Client: The target is the anti-sigma factor antagonist from Kribbella, possibly a single domain of it: MTEYAVADAGTTNGVHAVRLCGEVDLTNATDVREAISRIASPDAAVIVIDLTETAYLDSSGIAMLFHLAERLTQRRQTLRIVVPPNSPLRAALDLTTLPQTIPIQPTLE
The starting minibinder is: SMEEVLREFLREEGYSEEQVKEAMELSEKYAERHYQRAKKKLGGITEEEVREQVAKDAIDLVKKMGLESLLKLFQ

Backbone model:
């Protein structure tokens, strides 16, 4: 199974940040989603997944993000992601409609 | 097969035959890439299992962001 780590990155003003490190692919996407779900506070209005230290994210990882967003919406929570502005991932995502569903920010704020 | 399900899903959604062909070619490329990566990290996984999951994910992603976005993101 592909190596990853998730860490609580703190809660401020109803925003709970979770940092995702390592790689997400077909072998671990379900485990990653479950690990994030275990850390994410049900009391936060917004859950932010910080992808700054995510080294690899493929179609399985993107599908996982949509599934997580859907589950959070059912709980009346919003998913946002941090993707650094100079990264190849940010450039690729900005060409798609994904940011309309999963808002992207450049840093934790 | 999930690949045939993907092809029919795309046709039902109204994509052109050229778009469907492009999507199936991308799905095959990604299935091979995912299989080579998964095989190194998880013994016992078969190419058929990976192909099915990649096609399933493709269907989910088309539903969420459309085929054009999917093709831009993974080309």
């Amino acid at each position: 199974m592909t190596e990853y780590a998730v860490a609580d990155a703190g809660t401020t003003n109803g925003v709970h940040a979770v940092r995702l490190c390592g790689e997400v692919d077909l072998t671990n996407a379900t485990d990653v989603r479950e690990a994030i779900s275990r850390i994410a506070s049900p009391d936060a209005a917004v859950i932010v997944i910080d992808l700054t230290e995510t080294a690899y994210l493929d179609s399985s990882g993107i599908a996982m993000l949509f599934h997580l967003a859907e589950r959070l919406t059912q709980r009346r929570q919003t998913l946002r992601i941090v993707v650094p502005p100079n990264s190849p991932l940010r450039a690729a995502l900005d060409l798609t409609t994904l940011p309309q569903t999963i808002p992207i920010q450049p840093t934790l704020e | 097969s999930m690949e045939e399900v993907l092809r029919e899903f795309l046709r039902e959604e109204g994509y052109s035959e050229e778009q469907v062909k492009e999507a199936m070619e991308l799905s095959e490329k990604y299935a091979e890439r995912h299989y080579q990566r998964a095989k190194k990290k998880l013994g016992g996984i078969t190419e058929e299992e990976v192909r099915e999951q990649v096609a399933k994910d493709a269907i989910d992603l088309v539903k969420k962001m459309g085929l054009e976005s999917l093709l831009k993101l993974f080309q």
Structures and binding effects alike are computed here; they are plausible, but none has been measured. The first mutant is L61Y, in helix 3 of the binder. How does it compare with the template?

Consultant: A large predicted loss, so the template stays as it is. L61 sits against the target's S59, I62, A63 and F66, a mostly greasy patch. The model finds no reliable placement for Y61, so its new contacts can't be read. Tyrosine's extra size and its hydroxyl probably suit this patch poorly.

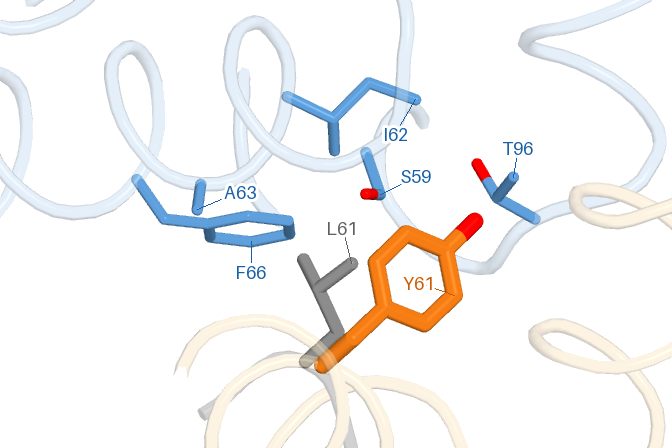
Close-up of L61Y, with the binder's old side chain in gray, the new one in orange and the target's S59, I62, A63, F66 and T96 in blue. The close-ups each come from a single predicted structure, whose polar contacts are dashed; the text goes by what most predictions agree on, which may be fewer bonds.

Client: If tyrosine is bigger, what about going smaller at the same position, with L61A?

Consultant: This mutant, too, is predicted to bind far more weakly, and the template is kept. Alanine is still nonpolar, but it is much shorter than leucine. It probably can't fill the space against the target's I62 and F66, and the model no longer settles on a dependable interface.

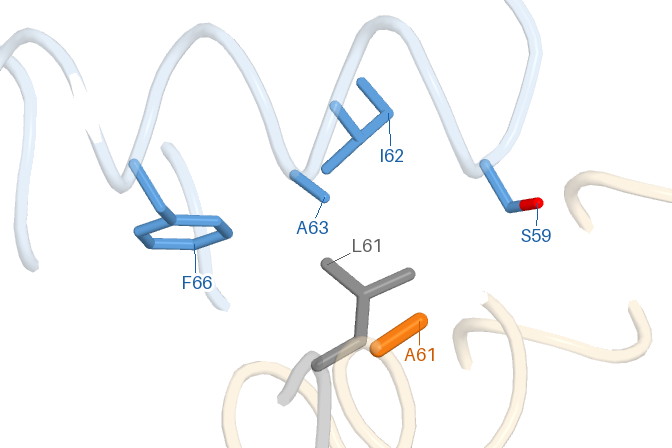
Close-up of L61A beside the target's S59, I62, A63 and F66.

Client: Next is K64I, one helical turn further along helix 3. It swaps a charged side chain for a greasy one.

Consultant: It is expected to reduce affinity, plainly though not drastically, and the mutation is dropped. K64 lies on the target's F66 and forms a salt bridge with its E70. I64 keeps the first contact but can't make the second, and the missing charge pair is the likeliest cause. Elsewhere, the binder's Y30 gains a hydrogen bond to the backbone of the target's S59, while H34 trades D58 and S59 for Y56. Those shifts don't make up for the loss.

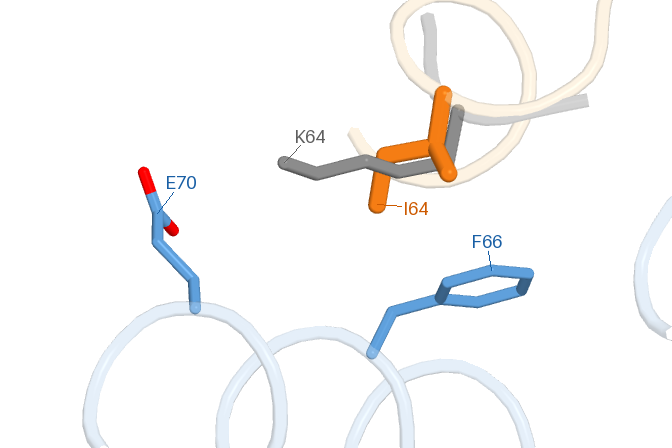
Close-up of K64I beside the target's F66 and E70.

Client: Back to position 61, this time with the largest aromatic side chain: L61W.

Consultant: Again a large predicted loss, and the template is unchanged. L61 fits among S59, I62, A63 and F66 of the target, whereas W61 has no trustworthy pose. Tryptophan is nonpolar enough for the patch, so its bulk is the more likely problem.

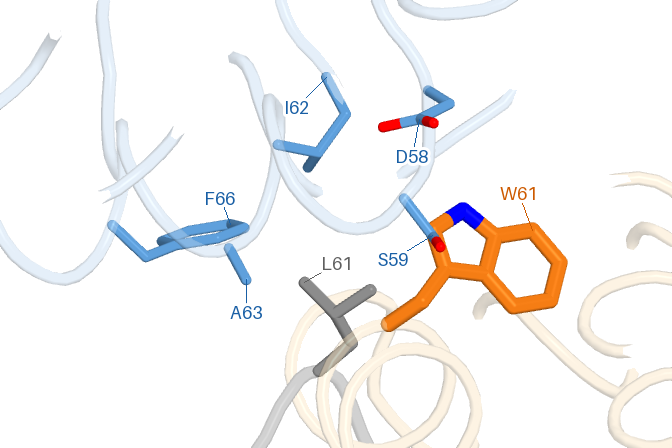
Close-up of L61W, laid onto the earlier design's pose, beside the target's D58, S59, I62, A63 and F66.

Client: Now helix 4, near the end of the binder: F74L. This one also trades an aromatic for leucine's shape.

Consultant: A predicted gain, and a clear one, so F74L enters the template. The contacts don't explain it well. F74 touches the target's D58, S59 and I62, while L74 has no steady contact at all. Y30 now bonds to the backbone of S59 and H34 to Y56, but H34 loses its bonds to D58 and S59, and S69 loses one to T97. K64I brings the same changes at Y30 and H34 and still does worse, so they can't be the whole story.

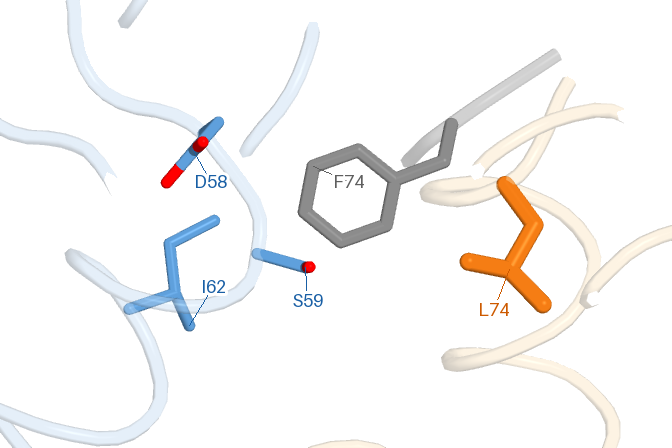
Close-up of F74L beside the target's D58, S59 and I62.

Client: With L74 in the template, R37F comes next. It puts an aromatic ring in place of a positive charge in helix 2.

Consultant: The mutant is predicted to bind much more weakly, and R37 is retained. That arginine forms salt bridges with the target's E23 and D25 and also rests on Y56. F37 might have suited Y56, but it has no charge to offer the two acids, and the model gives it no convincing position.

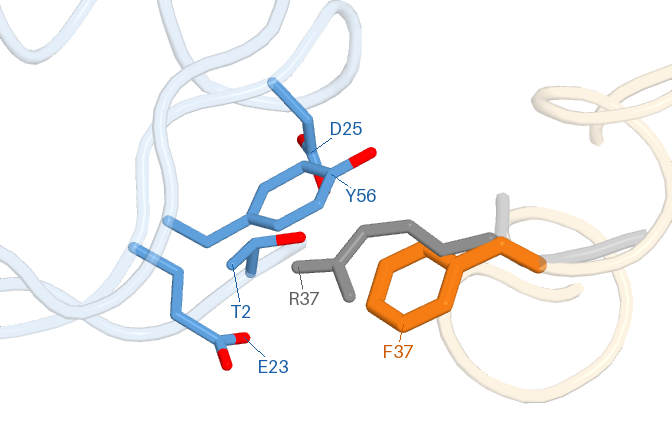
Close-up of R37F, laid onto the earlier design's pose, beside the target's T2, E23, D25 and Y56.

Client: Does position 61 accept a negative charge, as in L61E?

Consultant: It doesn't appear to: the expected drop in affinity is large, and the template stands. Leucine's neighbors on the target are still S59, I62, A63 and F66. Glutamate would bring a charge to a largely nonpolar patch with no positive partner among them, and its pose is unreliable.

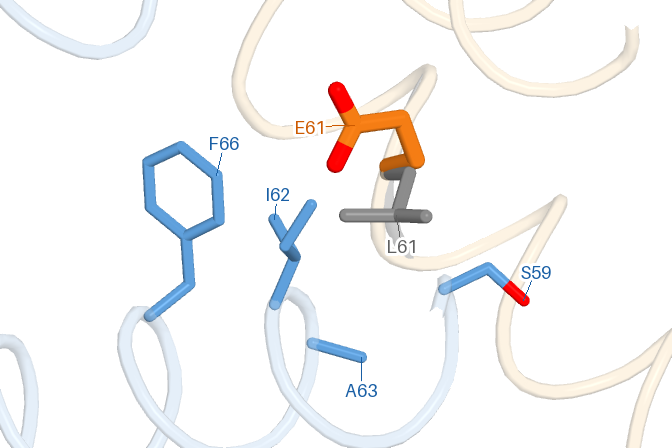
Close-up of L61E, laid onto the earlier design's pose, beside the target's S59, I62, A63 and F66.

Client: D57R is also in helix 3, one turn before L61. It reverses the charge and adds length.

Consultant: Affinity is expected to fall sharply, so D57 remains. The aspartate hydrogen-bonds to the target's S60 and lies close to S60 and A63. These are small residues, and the much longer arginine is probably too big for the space that aspartate occupies. No dependable contacts can be read for R57.

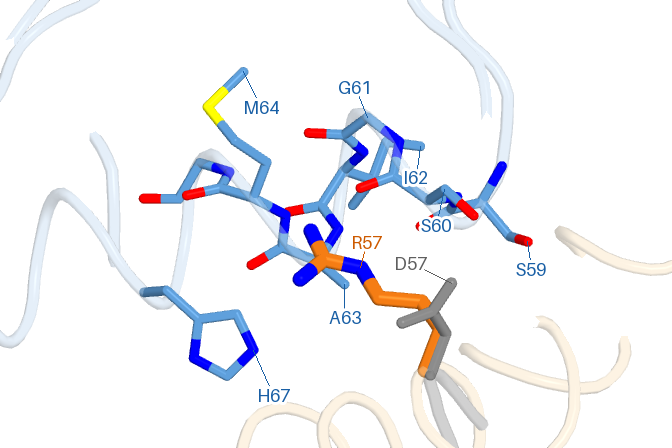
Close-up of D57R, laid onto the earlier design's pose, beside the target's S59, S60, G61, I62, A63, M64, L65 and H67.

Client: L61Y returns here, now in the template that carries L74. Does the changed background matter?

Consultant: Not noticeably: the predicted loss is large once more, and L61 stays. It has the same target neighbors as before, S59, I62, A63 and F66, and Y61 again lacks a believable pose. Removing the phenylalanine at 74 doesn't make tyrosine acceptable at 61.

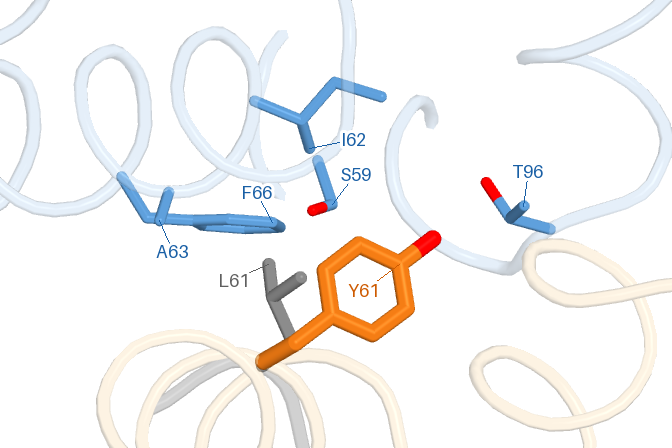
Close-up of L61Y, laid onto the pose of the design carrying L74, beside the target's S59, I62, A63, F66 and T96.

Client: Y30F, in helix 2, removes only a hydroxyl group. Is that a small change in effect as well?

Consultant: No, it is predicted to bind far more weakly, and the template keeps Y30. The tyrosine hydrogen-bonds to the target's S59, both side chain and backbone, and lies against it. F30 can't make those bonds and touches D58 instead, while the binder's D57 loses its packing against S60. The lost hydroxyl is the natural suspect, since the ring itself is kept.

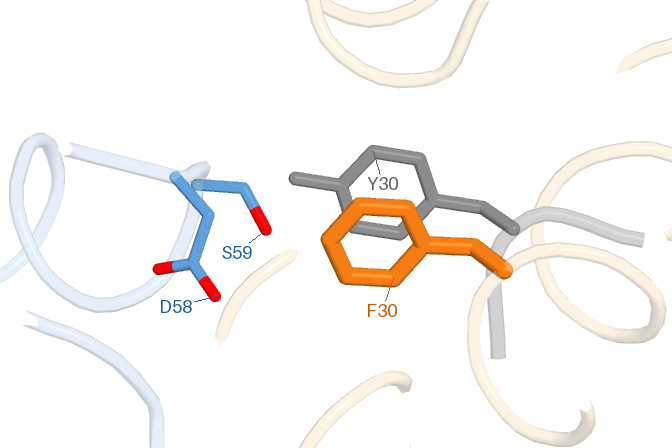
Close-up of Y30F beside the target's D58 and S59.

Client: K41M, also in helix 2, keeps a long side chain but drops the charge.

Consultant: Another large predicted loss, and K41 is kept. The lysine's side chain forms a salt bridge with the target's E23, and its backbone pairs with that of M1. Methionine has similar length but can't answer E23's charge, which probably matters here. The model is not confident about where M41 goes.

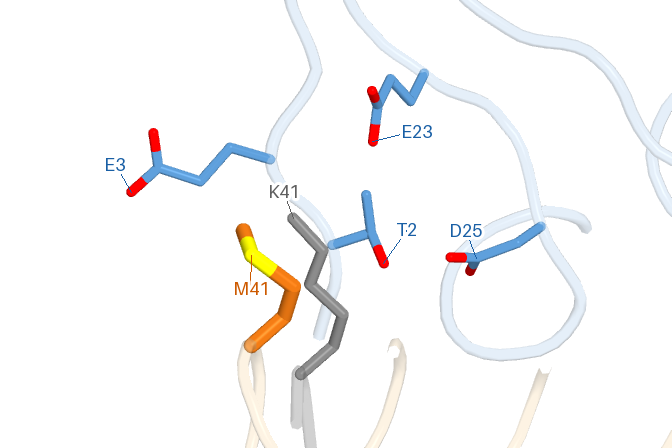
Close-up of K41M beside the target's T2, E3, E23 and D25.

Client: R37A goes back to the arginine, this time cutting the side chain short.

Consultant: The mutant is expected to lose a great deal of affinity, and the template is unchanged. R37's salt bridges with the target's E23 and D25 disappear, as does its contact with Y56, and A37 reaches nothing steadily. K41 picks up a hydrogen bond to T2, which seems poor compensation. Since neither alanine nor phenylalanine works here, the positive charge looks important.

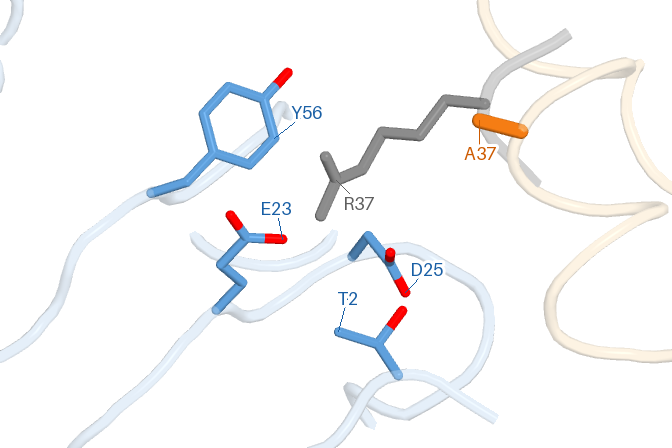
Close-up of R37A beside the target's T2, E23, D25 and Y56.

Client: L73Q, in helix 4, replaces a greasy side chain with a polar one of similar size.

Consultant: Modelled binding weakens greatly, so L73 stays. The leucine nestles against the target's I62 and T96. Glutamine is probably too polar to sit comfortably beside I62, and no reliable pose shows it finding a new partner.

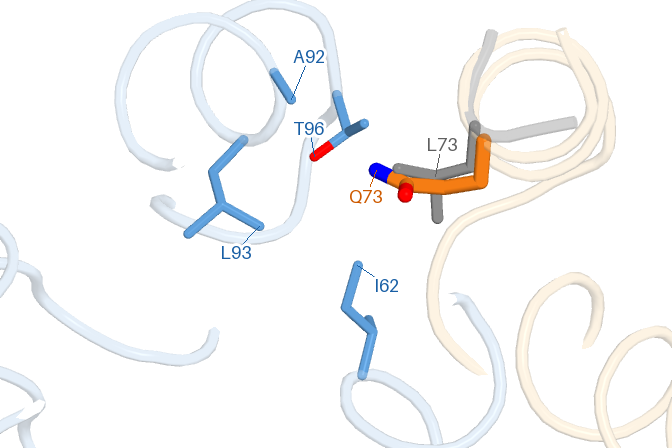
Close-up of L73Q, laid onto the earlier design's pose, beside the target's I62, A92, L93 and T96.

Client: H34Q, in helix 2, exchanges one polar side chain for another.

Consultant: It is predicted to bind more tightly, by a clear margin, and Q34 joins L74 in the template. H34 bonds to the target's Y56 and touches D58. Q34 keeps the bond but gives up D58, and K41 loses its backbone pairing with M1. On contacts alone this looks like a step down, so the source of the gain remains unexplained.

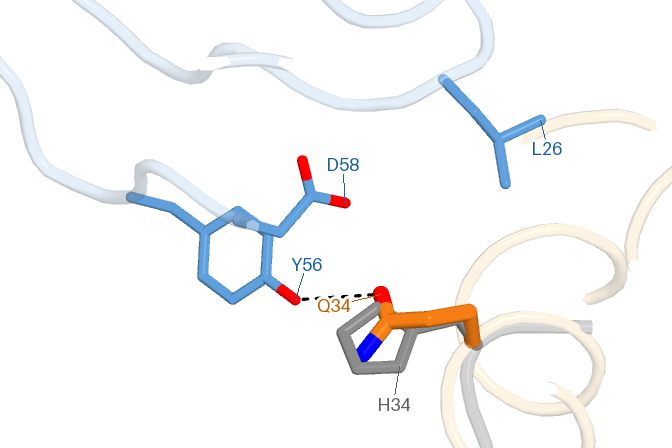
Close-up of H34Q beside the target's L26, Y56 and D58.

Client: With Q34 and L74 both in place, S69E puts a longer, charged side chain in helix 4.

Consultant: A predicted loss, of moderate size, so S69 is retained. Serine touches the target's T96 and bonds to the backbone of T97. E69 preserves both and adds contact with T97's side chain, yet the backbone hydrogen bond from the binder's M65 to T97 is lost. Glutamate's extra bulk may disturb that neighboring contact.

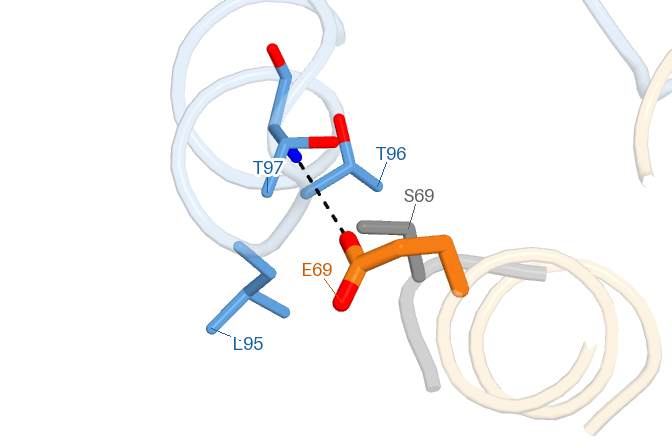
Close-up of S69E beside the target's L95, T96 and T97.

Client: M65H, then, at the end of helix 3?

Consultant: This is expected to reduce affinity severely, and M65 remains. Its side chain covers the target's F66 while its backbone bonds to T97. Histidine is more polar, so it is probably a poorer cover for F66, and the model can't place H65 with confidence.

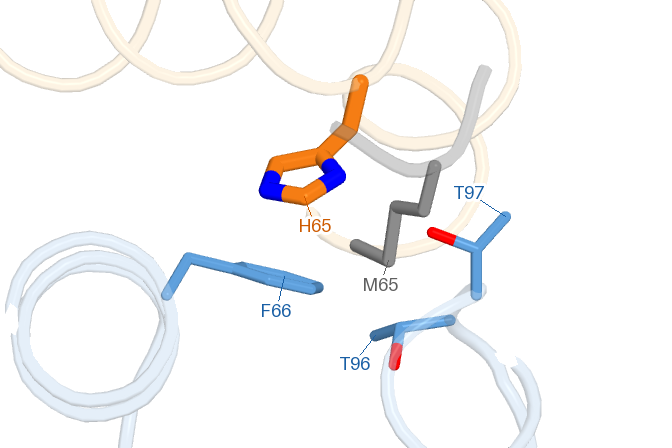
Close-up of M65H beside the target's F66, T96 and T97.

Client: Q34A tests the new glutamine by removing its polar group. Is it needed?

Consultant: Seemingly not: predicted affinity is essentially unchanged, and the template keeps Q34. The hydrogen bond to the target's Y56 goes, leaving A34 with only a faint contact to L26. K41 regains its backbone pairing with M1, which may offset the loss. The bond to Y56 therefore can't be credited with much.

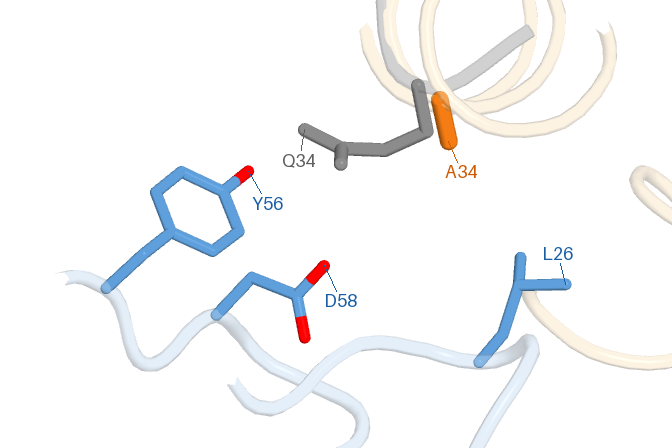
Close-up of Q34A beside the target's L26, Y56 and D58.

Client: Finally, R37F again, now with Q34 beside L74 in the template.

Consultant: The predicted loss is as heavy as before, and R37 stays. Its salt bridges with the target's E23 and D25 and its contact with Y56 are all intact in the template, while F37 has no dependable pose. Changing position 34 doesn't remove the apparent need for a positive charge at 37.

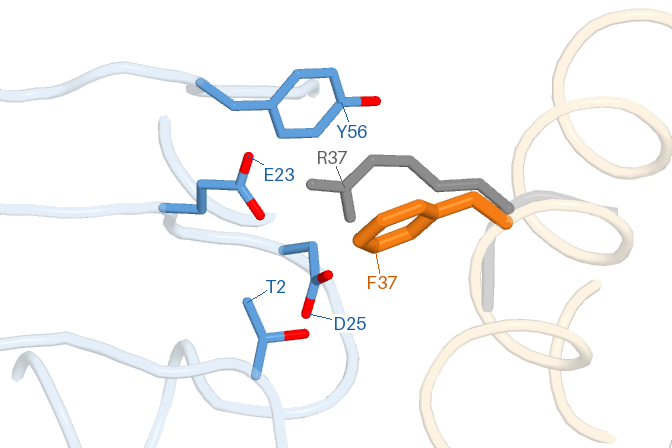
Close-up of R37F, laid onto the pose of the design carrying Q34 and L74, beside the target's T2, E23, D25 and Y56.

Client: Which design ends up best?

Consultant: The one carrying F74L and H34Q, which is predicted to bind far more tightly than the starting design: SMEEVLREFLREEGYSEEQVKEAMELSEKYAERQYQRAKKKLGGITEEEVREQVAKDAIDLVKKMGLESLLKLLQ

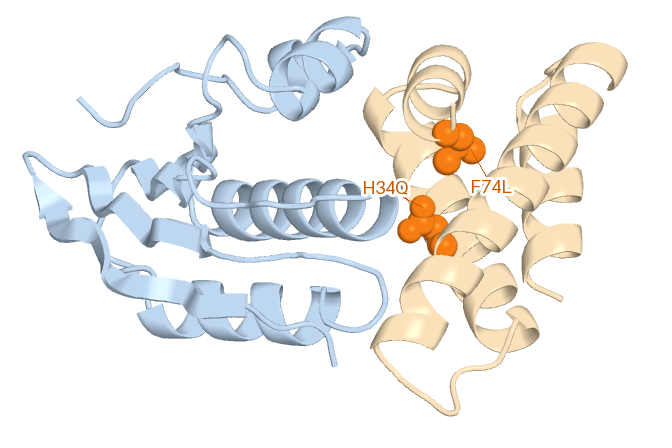
The whole final complex, with the target in pale blue, the binder in pale orange and the side chains that differ from the start as orange spheres.

Client: What does this target want from a binder?

Consultant: The predictions favor a greasy center with charged and polar contacts around it. At the center, keep leucine at 61: alanine, tyrosine, tryptophan and glutamate all fail against the target's I62, A63 and F66. Leucine at 73 and methionine at 65 are also preferred to the polar replacements tried.

Around the center, match the target's acids with positive charge: R37 for E23 and D25, K41 for E23, and K64 for E70. K64 seems the most tolerant of the three. Keep tyrosine's hydroxyl at 30 for S59, a small acidic residue at 57 beside S60 and A63, and a small serine at 69 near T96 and T97.

Two positions call for caution. Leucine is favored over phenylalanine at 74, although it makes no steady contact. At 34, glutamine is favored over histidine, but alanine does equally well, so a polar group there looks optional. Avoid bulk or charge at 61, and don't judge a mutation by its contacts alone: both predicted gains came with contacts lost.